Designing a nanobody against ribosomal protein uL22

One glutamate stands out at this site on uL22, a protein of the bacterial large ribosomal subunit: lysine, arginine and tyrosine side chains of the starting nanobody all converge on it. The structures and outcomes here all come from computer modelling, so they are predictions of binding and not measurements.

Target sequence: MAFAVARARYLRIAPRKLRLVADLIRGKTVEEARTMLAYSLKRGAPLLSKVLESAVANAEYVATERNERIDSEEMLVTWITVDEGPTLRRFRPQPRGRATRIRKRSSHVELWLGEAVEAEEGAGVKATR

Starting nanobody: DVQLVESGGGVVQPGGSLRLSCVASGYPVSRLYTGWYRQAPGKEREKVAHITTDGMLFYADSAKGRFTISRDESKNTVYLQMNSLRPEDTAAYYCRAINPERLIRYWGQGTLVTVSS

Folding the sequences together gives this model.
Amino acid sequence: MAFAVARARYLRIAPRKLRLVADLIRGKTVEEARTMLAYSLKRGAPLLSKVLESAVANAEYVATERNERIDSEEMLVTWITVDEGPTLRRFRPQPRGRATRIRKRSSHVELWLGEAVEAEEGAGVKATR
Amino acid sequence: DVQLVESGGGVVQPGGSLRLSCVASGYPVSRLYTGWYRQAPGKEREKVAHITTDGMLFYADSAKGRFTISRDESKNTVYLQMNSLRPEDTAAYYCRAINPERLIRYWGQGTLVTVSS
């Protein structure tokens, strides 16, 4: 069984906005997720694409260390969470007036990939489990 | 537990057509990632086409424009329509399903396709 994790912290996007994109790829294969993110116009898509590719690279590294072959495109996004990061208060300069207070939200992402295992054969085949 | 049964293989002339069927049992095909792989003698098994739970379609370059994957949820069946067949399409064709909720992959026993003069 192969799995990989990638994390990204302090992404400059509100968690609610990023969760909409995360929901699109939860439970999808890497191949599907790449396609969905590549065609998405959401600002969170390039951010999650980077996290996804990091997880794929981690999976391929682990497989290489174990002398295993994997089909990384058929791995699944088994877990993805978007947590609230720190909110930064900033001021936007305005002409002849007081600066406007703004909030810059951030997000932390954790993404897991898992490999499907072959179904266990129960009848007609003598196999180790 | 999911079981997959392929049918529709046979011998055809170049330029001919075949439709492969994969009947799934034990789980709704709409909740599986299903697809077709093939393995010619002496070659590695290769992806041909697959359909996702959401209905997205993916094709290998060798299949684009000639093969069509589809799904009939009422019959719990996945099809591969193969048109304009060529001798290099000769292979054993396997249905494969992945249950994303359990992370389990299932294979059918295969159906042979032979394209020859």

Residues are numbered sequentially along each chain, not by an antibody scheme. The glutamate is target E74. The binder's CDR1 and CDR2 lie against the target helix bearing E31, E32 and T35, while CDR3 passes over target L76 and pairs its backbone with the loop around V117. Each round makes replacements in the binder, starting from the best design so far, and is judged against that design.

Round 1 tries L103R in CDR3. The leucine rests on target L76 and T78, and its backbone hydrogen-bonds to that of V117. Predicted binding is weaker, and the leucine stays. Arginine keeps these contacts and adds a hydrogen bond to the target T78 backbone, but that probably does not repay the cost of putting a charge beside a nonpolar side chain.

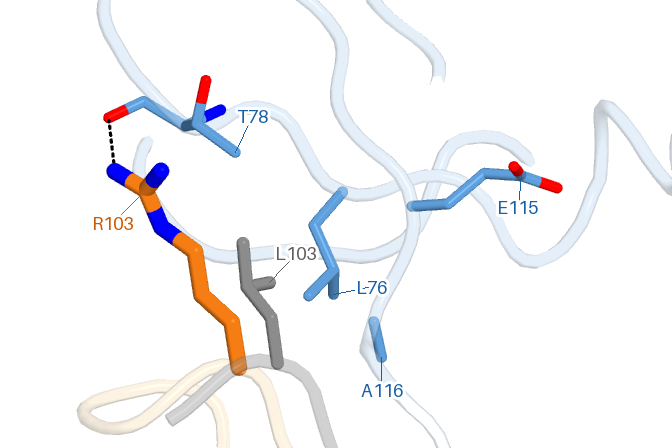
L103R near target L76, T78, E115 and A116, with the old side chain in gray, the new one in orange and target residues in blue. Here and below, any dashes link polar atoms that lie close in one sampled model; only those that persist from model to model count as bonds in the text.

Round 2 combines L103I with I104V. L103 lies on target L76 and T78, and its neighbor I104 on A119. The modelled interaction is about the same, and neither replacement is kept. I103 exchanges target T78 for A116, V104 still meets A119, and binder Y33 loses a hydrogen bond to the target G27 backbone. Both side chains remain nonpolar, which may be why so little changes.

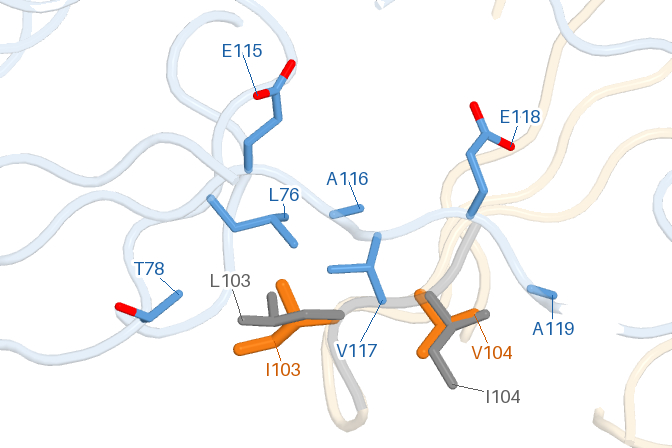
L103I and I104V with target L76, T78 and E115 through A119.

Round 3 makes Y33L in CDR1, where the tyrosine lies against target T29, E32 and L76 and hydrogen-bonds to E32 and the G27 backbone. Predicted binding is essentially unchanged, so Y33 remains. Leucine only grazes target E32 and L76. The contacts do not explain why losing so much costs so little.

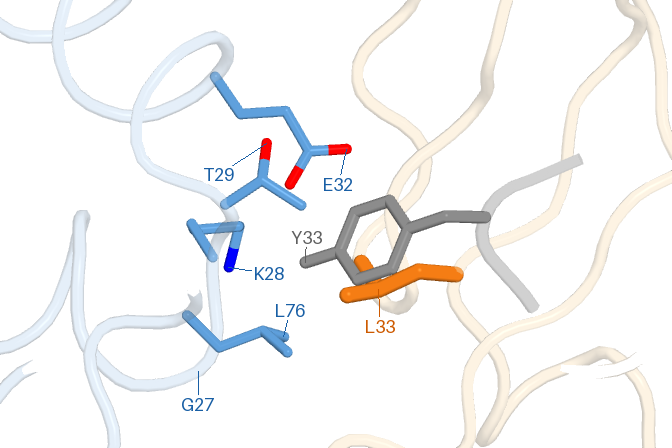
Y33L with target G27, K28, T29, E32 and L76.

Round 4 pairs R102L with L103M in CDR3. R102 has no lasting contact with the target, while L103 sits on L76 and T78. The pair outperforms the starting design in silico, and both are carried forward. L102 also stays clear of the target, but M103 keeps the leucine's contacts and extends to G114, E115 and A116. Binder Y33 loses its bond to target G27. A longer, flexible nonpolar chain plausibly covers this patch better, although the gain cannot be divided between the two replacements.

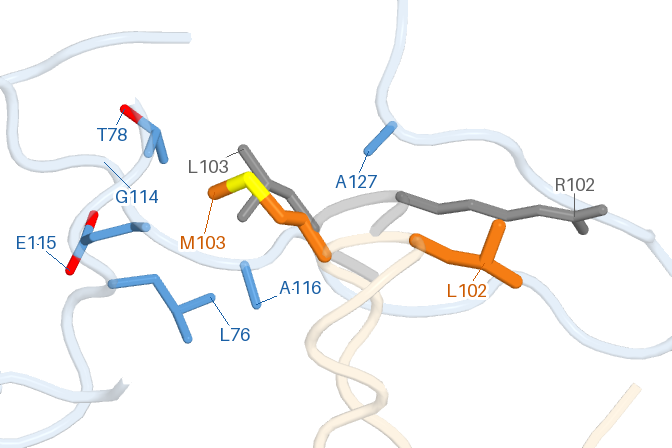
R102L and L103M with target L76, T78, G114, E115, A116 and A127.

Round 5 introduces P100F, at a CDR3 proline that only brushes target G27 and L76. The modelled interaction gets stronger, and F100 joins the best design so far. Its ring settles on target T29 and L76, probably burying nonpolar surface that proline leaves open. Elsewhere, binder K47 and R105 gain salt bridges to target E74 and E115 respectively, while binder M56 and M103 lose touch with target M36 and T78.

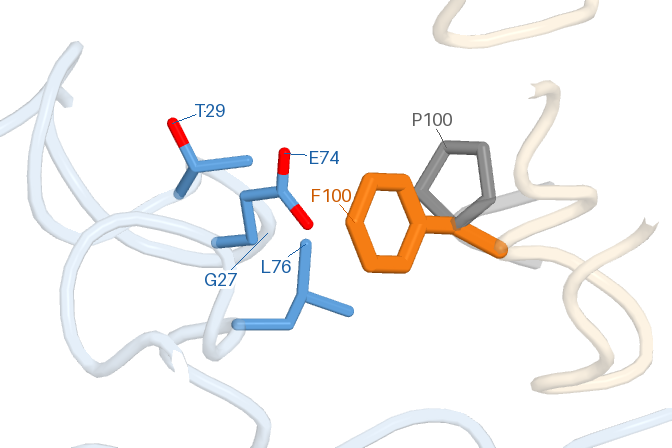
P100F with target G27, T29, E74 and L76.

Round 6 tests M56L in CDR2 together with R96E in CDR3. M56 leans on target E32 and T35, and R96 forms a salt bridge with E74. The combination is computed to be highly unfavorable and is dropped. No reliable bound arrangement emerges, so there are no new contacts to read. Placing a negative charge opposite target E74 is the likelier cause, but neither replacement is tested alone.

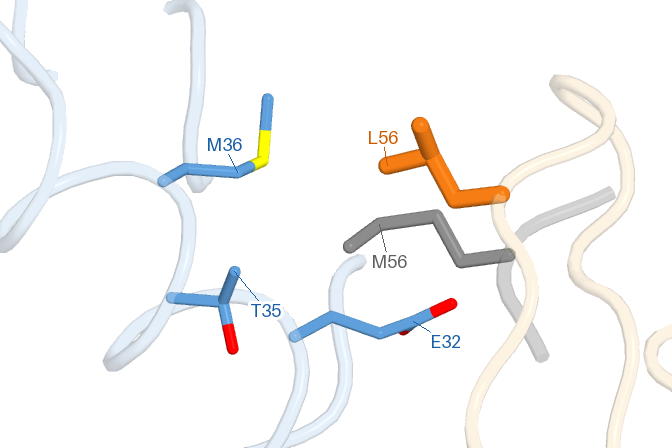
M56L with target E32, T35 and M36.

Round 7 makes E101A, at a CDR3 glutamate with no persistent target contact. The variant performs about equally in silico, and E101 is retained. Alanine makes no steady contact either, which suggests that this side chain contributes little even next to an acidic surface.

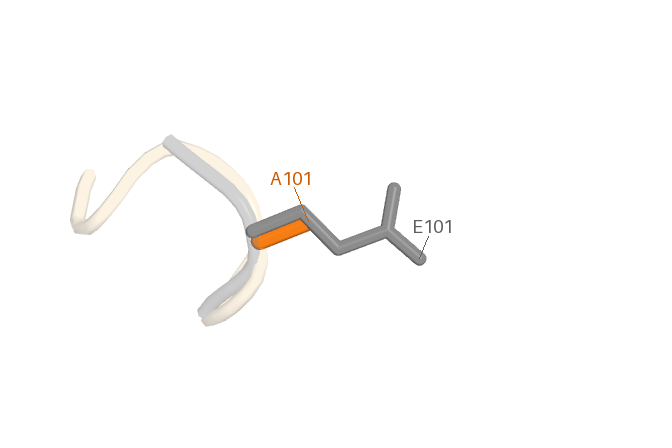
E101A, with no target residue close enough to be drawn.

Round 8 tries T52N in CDR2. The threonine both touches and hydrogen-bonds to target E32. Predicted binding is much weaker, and T52 stays. Asparagine preserves both interactions, so its own contacts do not account for the drop. The losses appear elsewhere: binder Y33 lets go of target E31 and E74, and binder K47 of D71. Threonine's compact, branched shape may help position the surrounding residues.

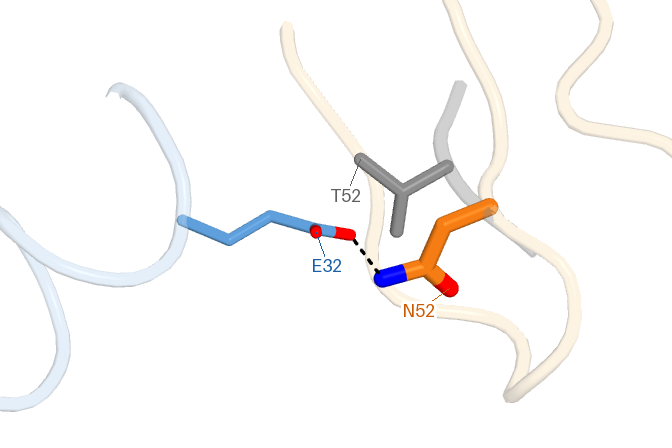
T52N with target E32.

Round 9 takes the same threonine, still bonded to target E32, and makes T52Y. This underperforms by a wide margin in silico and is discarded. Tyrosine lies against target T29 and E32 and hydrogen-bonds to T29 and E31, and binder Y33 gains a bond to E74. However, the bond to E32 is gone, and binder E44, H50 and M56 lose contacts with target R69, E31 and T35 respectively. As with asparagine, a larger side chain seems to unsettle the rest of the interface.

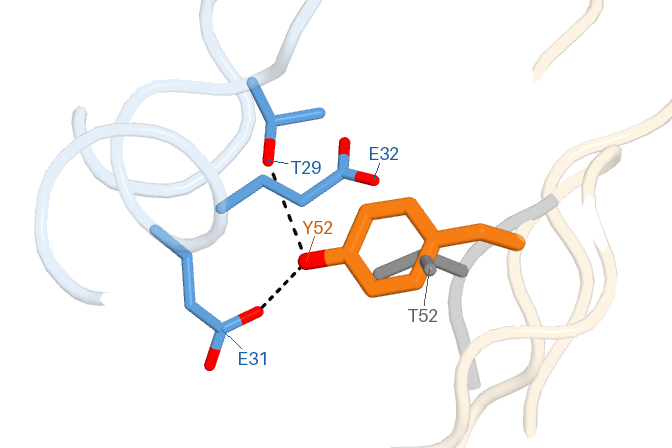
T52Y with target T29, E31 and E32.

Round 10 combines I98V and M103K in CDR3. I98 rests against target E74, and M103 covers L76, G114, E115 and A116. The modelled interaction gets far weaker, and both are set aside. The complex has no dependable predicted geometry. Lysine may be unwelcome for the same reason as arginine in round 1, though shortening residue 98 could also contribute.

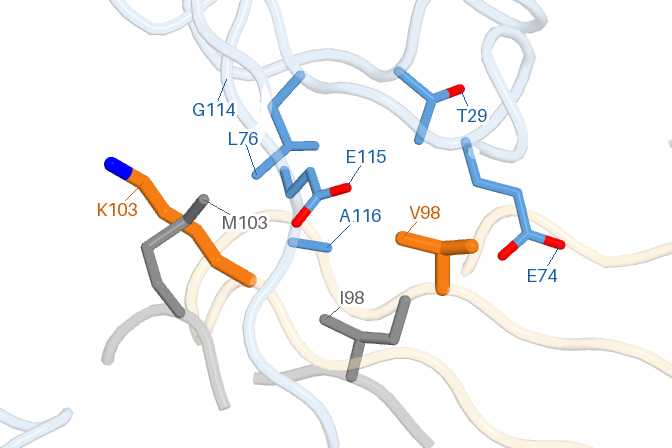
I98V and M103K with target T29, E74, L76, G114, E115 and A116.

Round 11 makes H50R in CDR2, where the histidine touches and hydrogen-bonds to target E31. The replacement is computed to be favorable and is carried forward. Arginine forms salt bridges with target E31, D71, E73 and E74. Binder K47 gives up its bridges to target D71 and E74, while binder R105 gains one to E74. A long side chain with a broad, positively charged tip probably serves this acidic cluster better than the shorter, mostly neutral histidine.

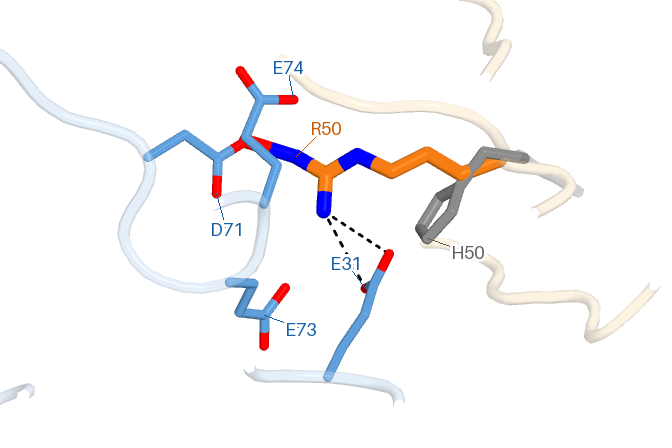
H50R with target E31, D71, E73 and E74.

Round 12 pairs F100W with R105T in CDR3. F100 lies on target T29 and L76. R105 forms salt bridges with E74, E115 and E118, and its backbone pairs with V117 and A119. Predicted binding is far weaker, so neither is kept. The modelling yields no trustworthy placement of the binder. Tryptophan may be too bulky, or the short, branched threonine may fit poorly along the target loop, and the round cannot separate these possibilities.

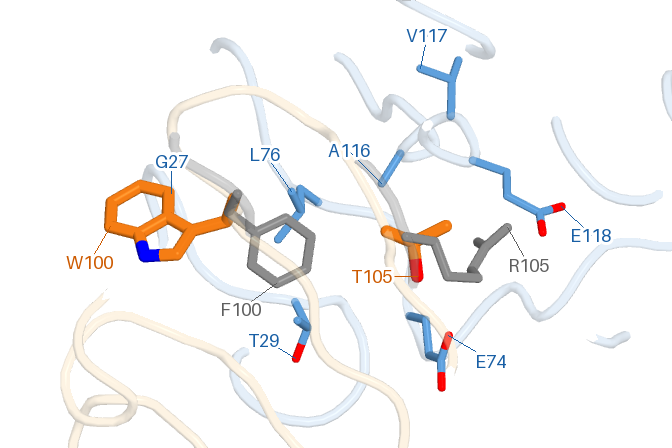
F100W and R105T with target G27, T29, E74, L76, A116, V117 and E118.

Round 13 tests R50H with M56I in CDR2. R50 engages the target's acidic cluster, and M56 contacts E32 and T35. The pair underperforms in silico and is not adopted. H50 holds no steady target contact, and I56 only skims E32. Binder K47 regains target D71, but R105 loses E74. Undoing round 11 could be explanation enough, so the effect of isoleucine remains uncertain.

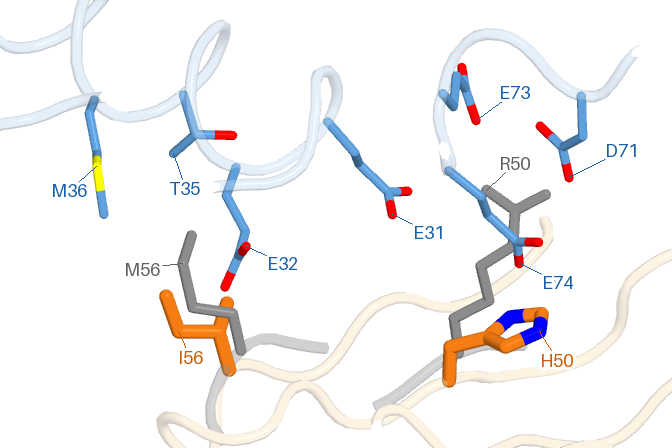
R50H and M56I with target E31, E32, T35, M36, D71, E73 and E74.

Round 14 makes F58V in CDR2 and I98L in CDR3. F58 lies across target E31 and E32, and I98 meets E74 and A116. Together they are computed to be strongly unfavorable, and both original residues stay. V58 reaches only target E31, while L98 moves over to L76. Binder R50 loses its salt bridge to target D71, and T52 its hydrogen bond to E32. Reduced cover on the helix, the different branching at 98, or both may be responsible.

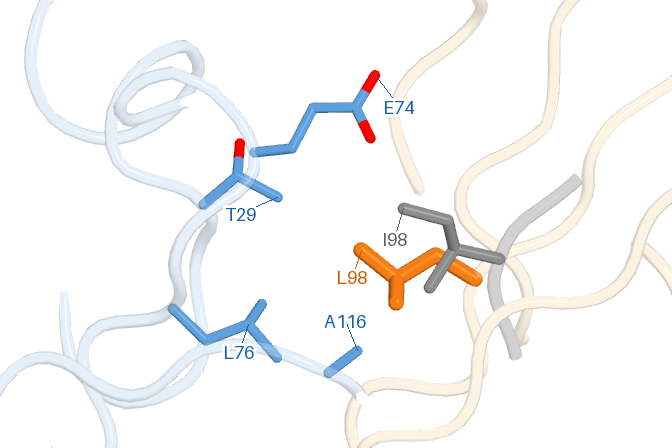
I98L with target T29, E74, L76 and A116.

Round 15 tries R105M, at the arginine that bridges to target E74, E115 and E118 and pairs its backbone with V117 and A119. The modelled interaction hardly changes, and R105 is retained. Methionine gives up the salt bridges but lies along target A116 and E118 and preserves the backbone bonds. Binder K47 also takes over target D71 from R50. Backbone pairing and a long side chain appear to matter more here than charge, so lost charge alone is unlikely to explain round 12.

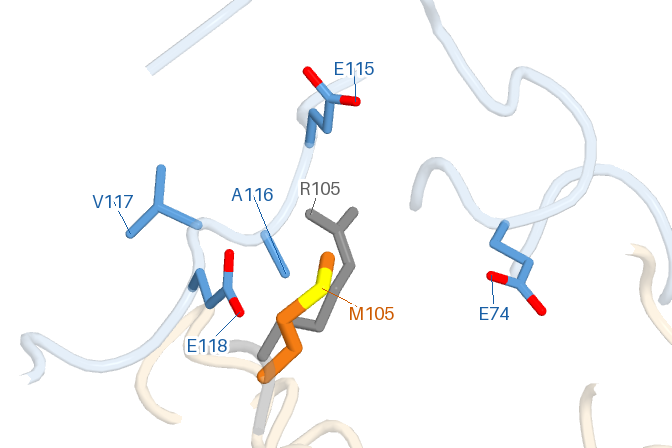
R105M with target E74, E115, A116, V117 and E118.

Round 16 makes M103Q. The methionine now sits against target M1, G114, E115 and A116, with its backbone bonded to V117. Predicted binding is much weaker, and M103 stays. Glutamine keeps the backbone bond, but its side chain meets only target L76, and binder Y33, R50 and T52 lose contacts with target E74, D71 and E32 respectively. Since glutamine is about as long as methionine, polarity is the likely problem, in keeping with the arginine and lysine variants.

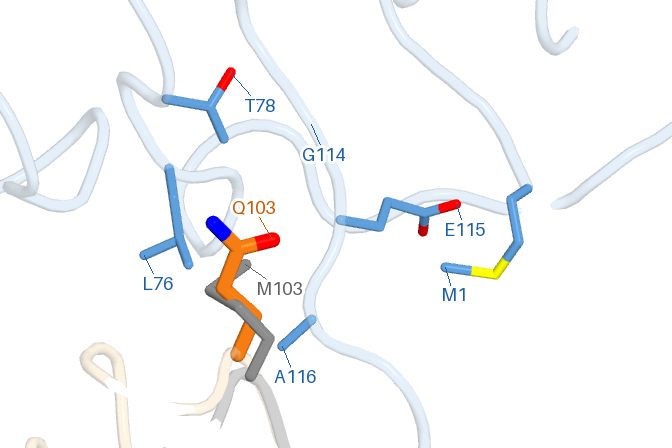
M103Q with target M1, L76, T78, G114, E115 and A116.

Round 17 tries R50L, at the arginine linking target E31, D71, E73 and E74. The modelled interaction gets far weaker, and the arginine is kept. Leucine makes only glancing contact with target E31 and E74, and the binder shifts position. Binder Y33 loses those same target residues, and R105 loses its bridge to E115. A nonpolar side chain presumably leaves the clustered negative charges poorly compensated.

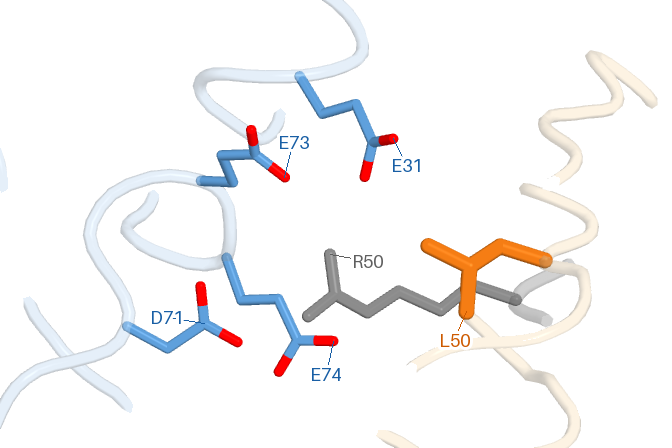
R50L with target E31, D71, E73 and E74.

The best design overall is the one from round 11, carrying H50R, P100F, R102L and L103M. Its predicted binding is much stronger than that of the starting nanobody, with moderate confidence in the modelled interface.

Final nanobody: DVQLVESGGGVVQPGGSLRLSCVASGYPVSRLYTGWYRQAPGKEREKVARITTDGMLFYADSAKGRFTISRDESKNTVYLQMNSLRPEDTAAYYCRAINFELMIRYWGQGTLVTVSS

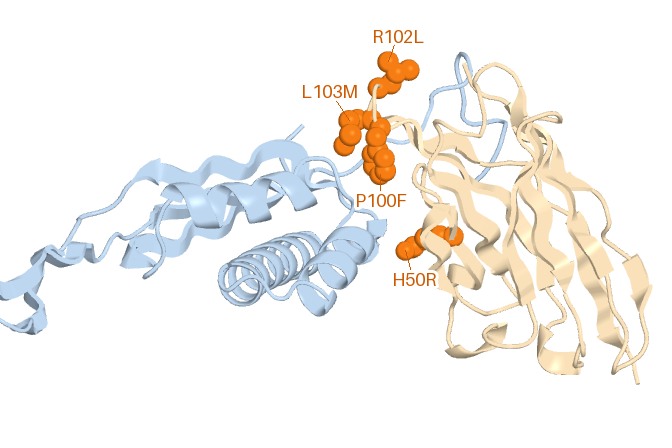
The final complex, with the target in pale blue, the binder in pale orange and side chains that differ from the start as orange spheres.

For this target, the predictions favor positive charge directed at the cluster of E31, D71, E73 and E74, supplied above all by binder R50, with R96 also facing E74. They favor nonpolar side chains in CDR3: phenylalanine at 100 over target T29 and L76, and methionine at 103 against G114 through A116. The backbone of binder 103 and 105 pairs with target V117 and A119, and either arginine or methionine serves at 105. Against target E32, the small threonine at binder 52 is preferred. Binder M56, F58, R96 and I98 are sensible to keep, although they are changed only in pairs, whereas Y33 and E101 each tolerate the one replacement tried.

The predictions argue against polar or charged side chains at binder 103, larger ones at 52, removing the charge at 50 and, less certainly, an acid at 96. Even on this acidic surface, they favor positive charge only at particular positions, with close nonpolar contact alongside.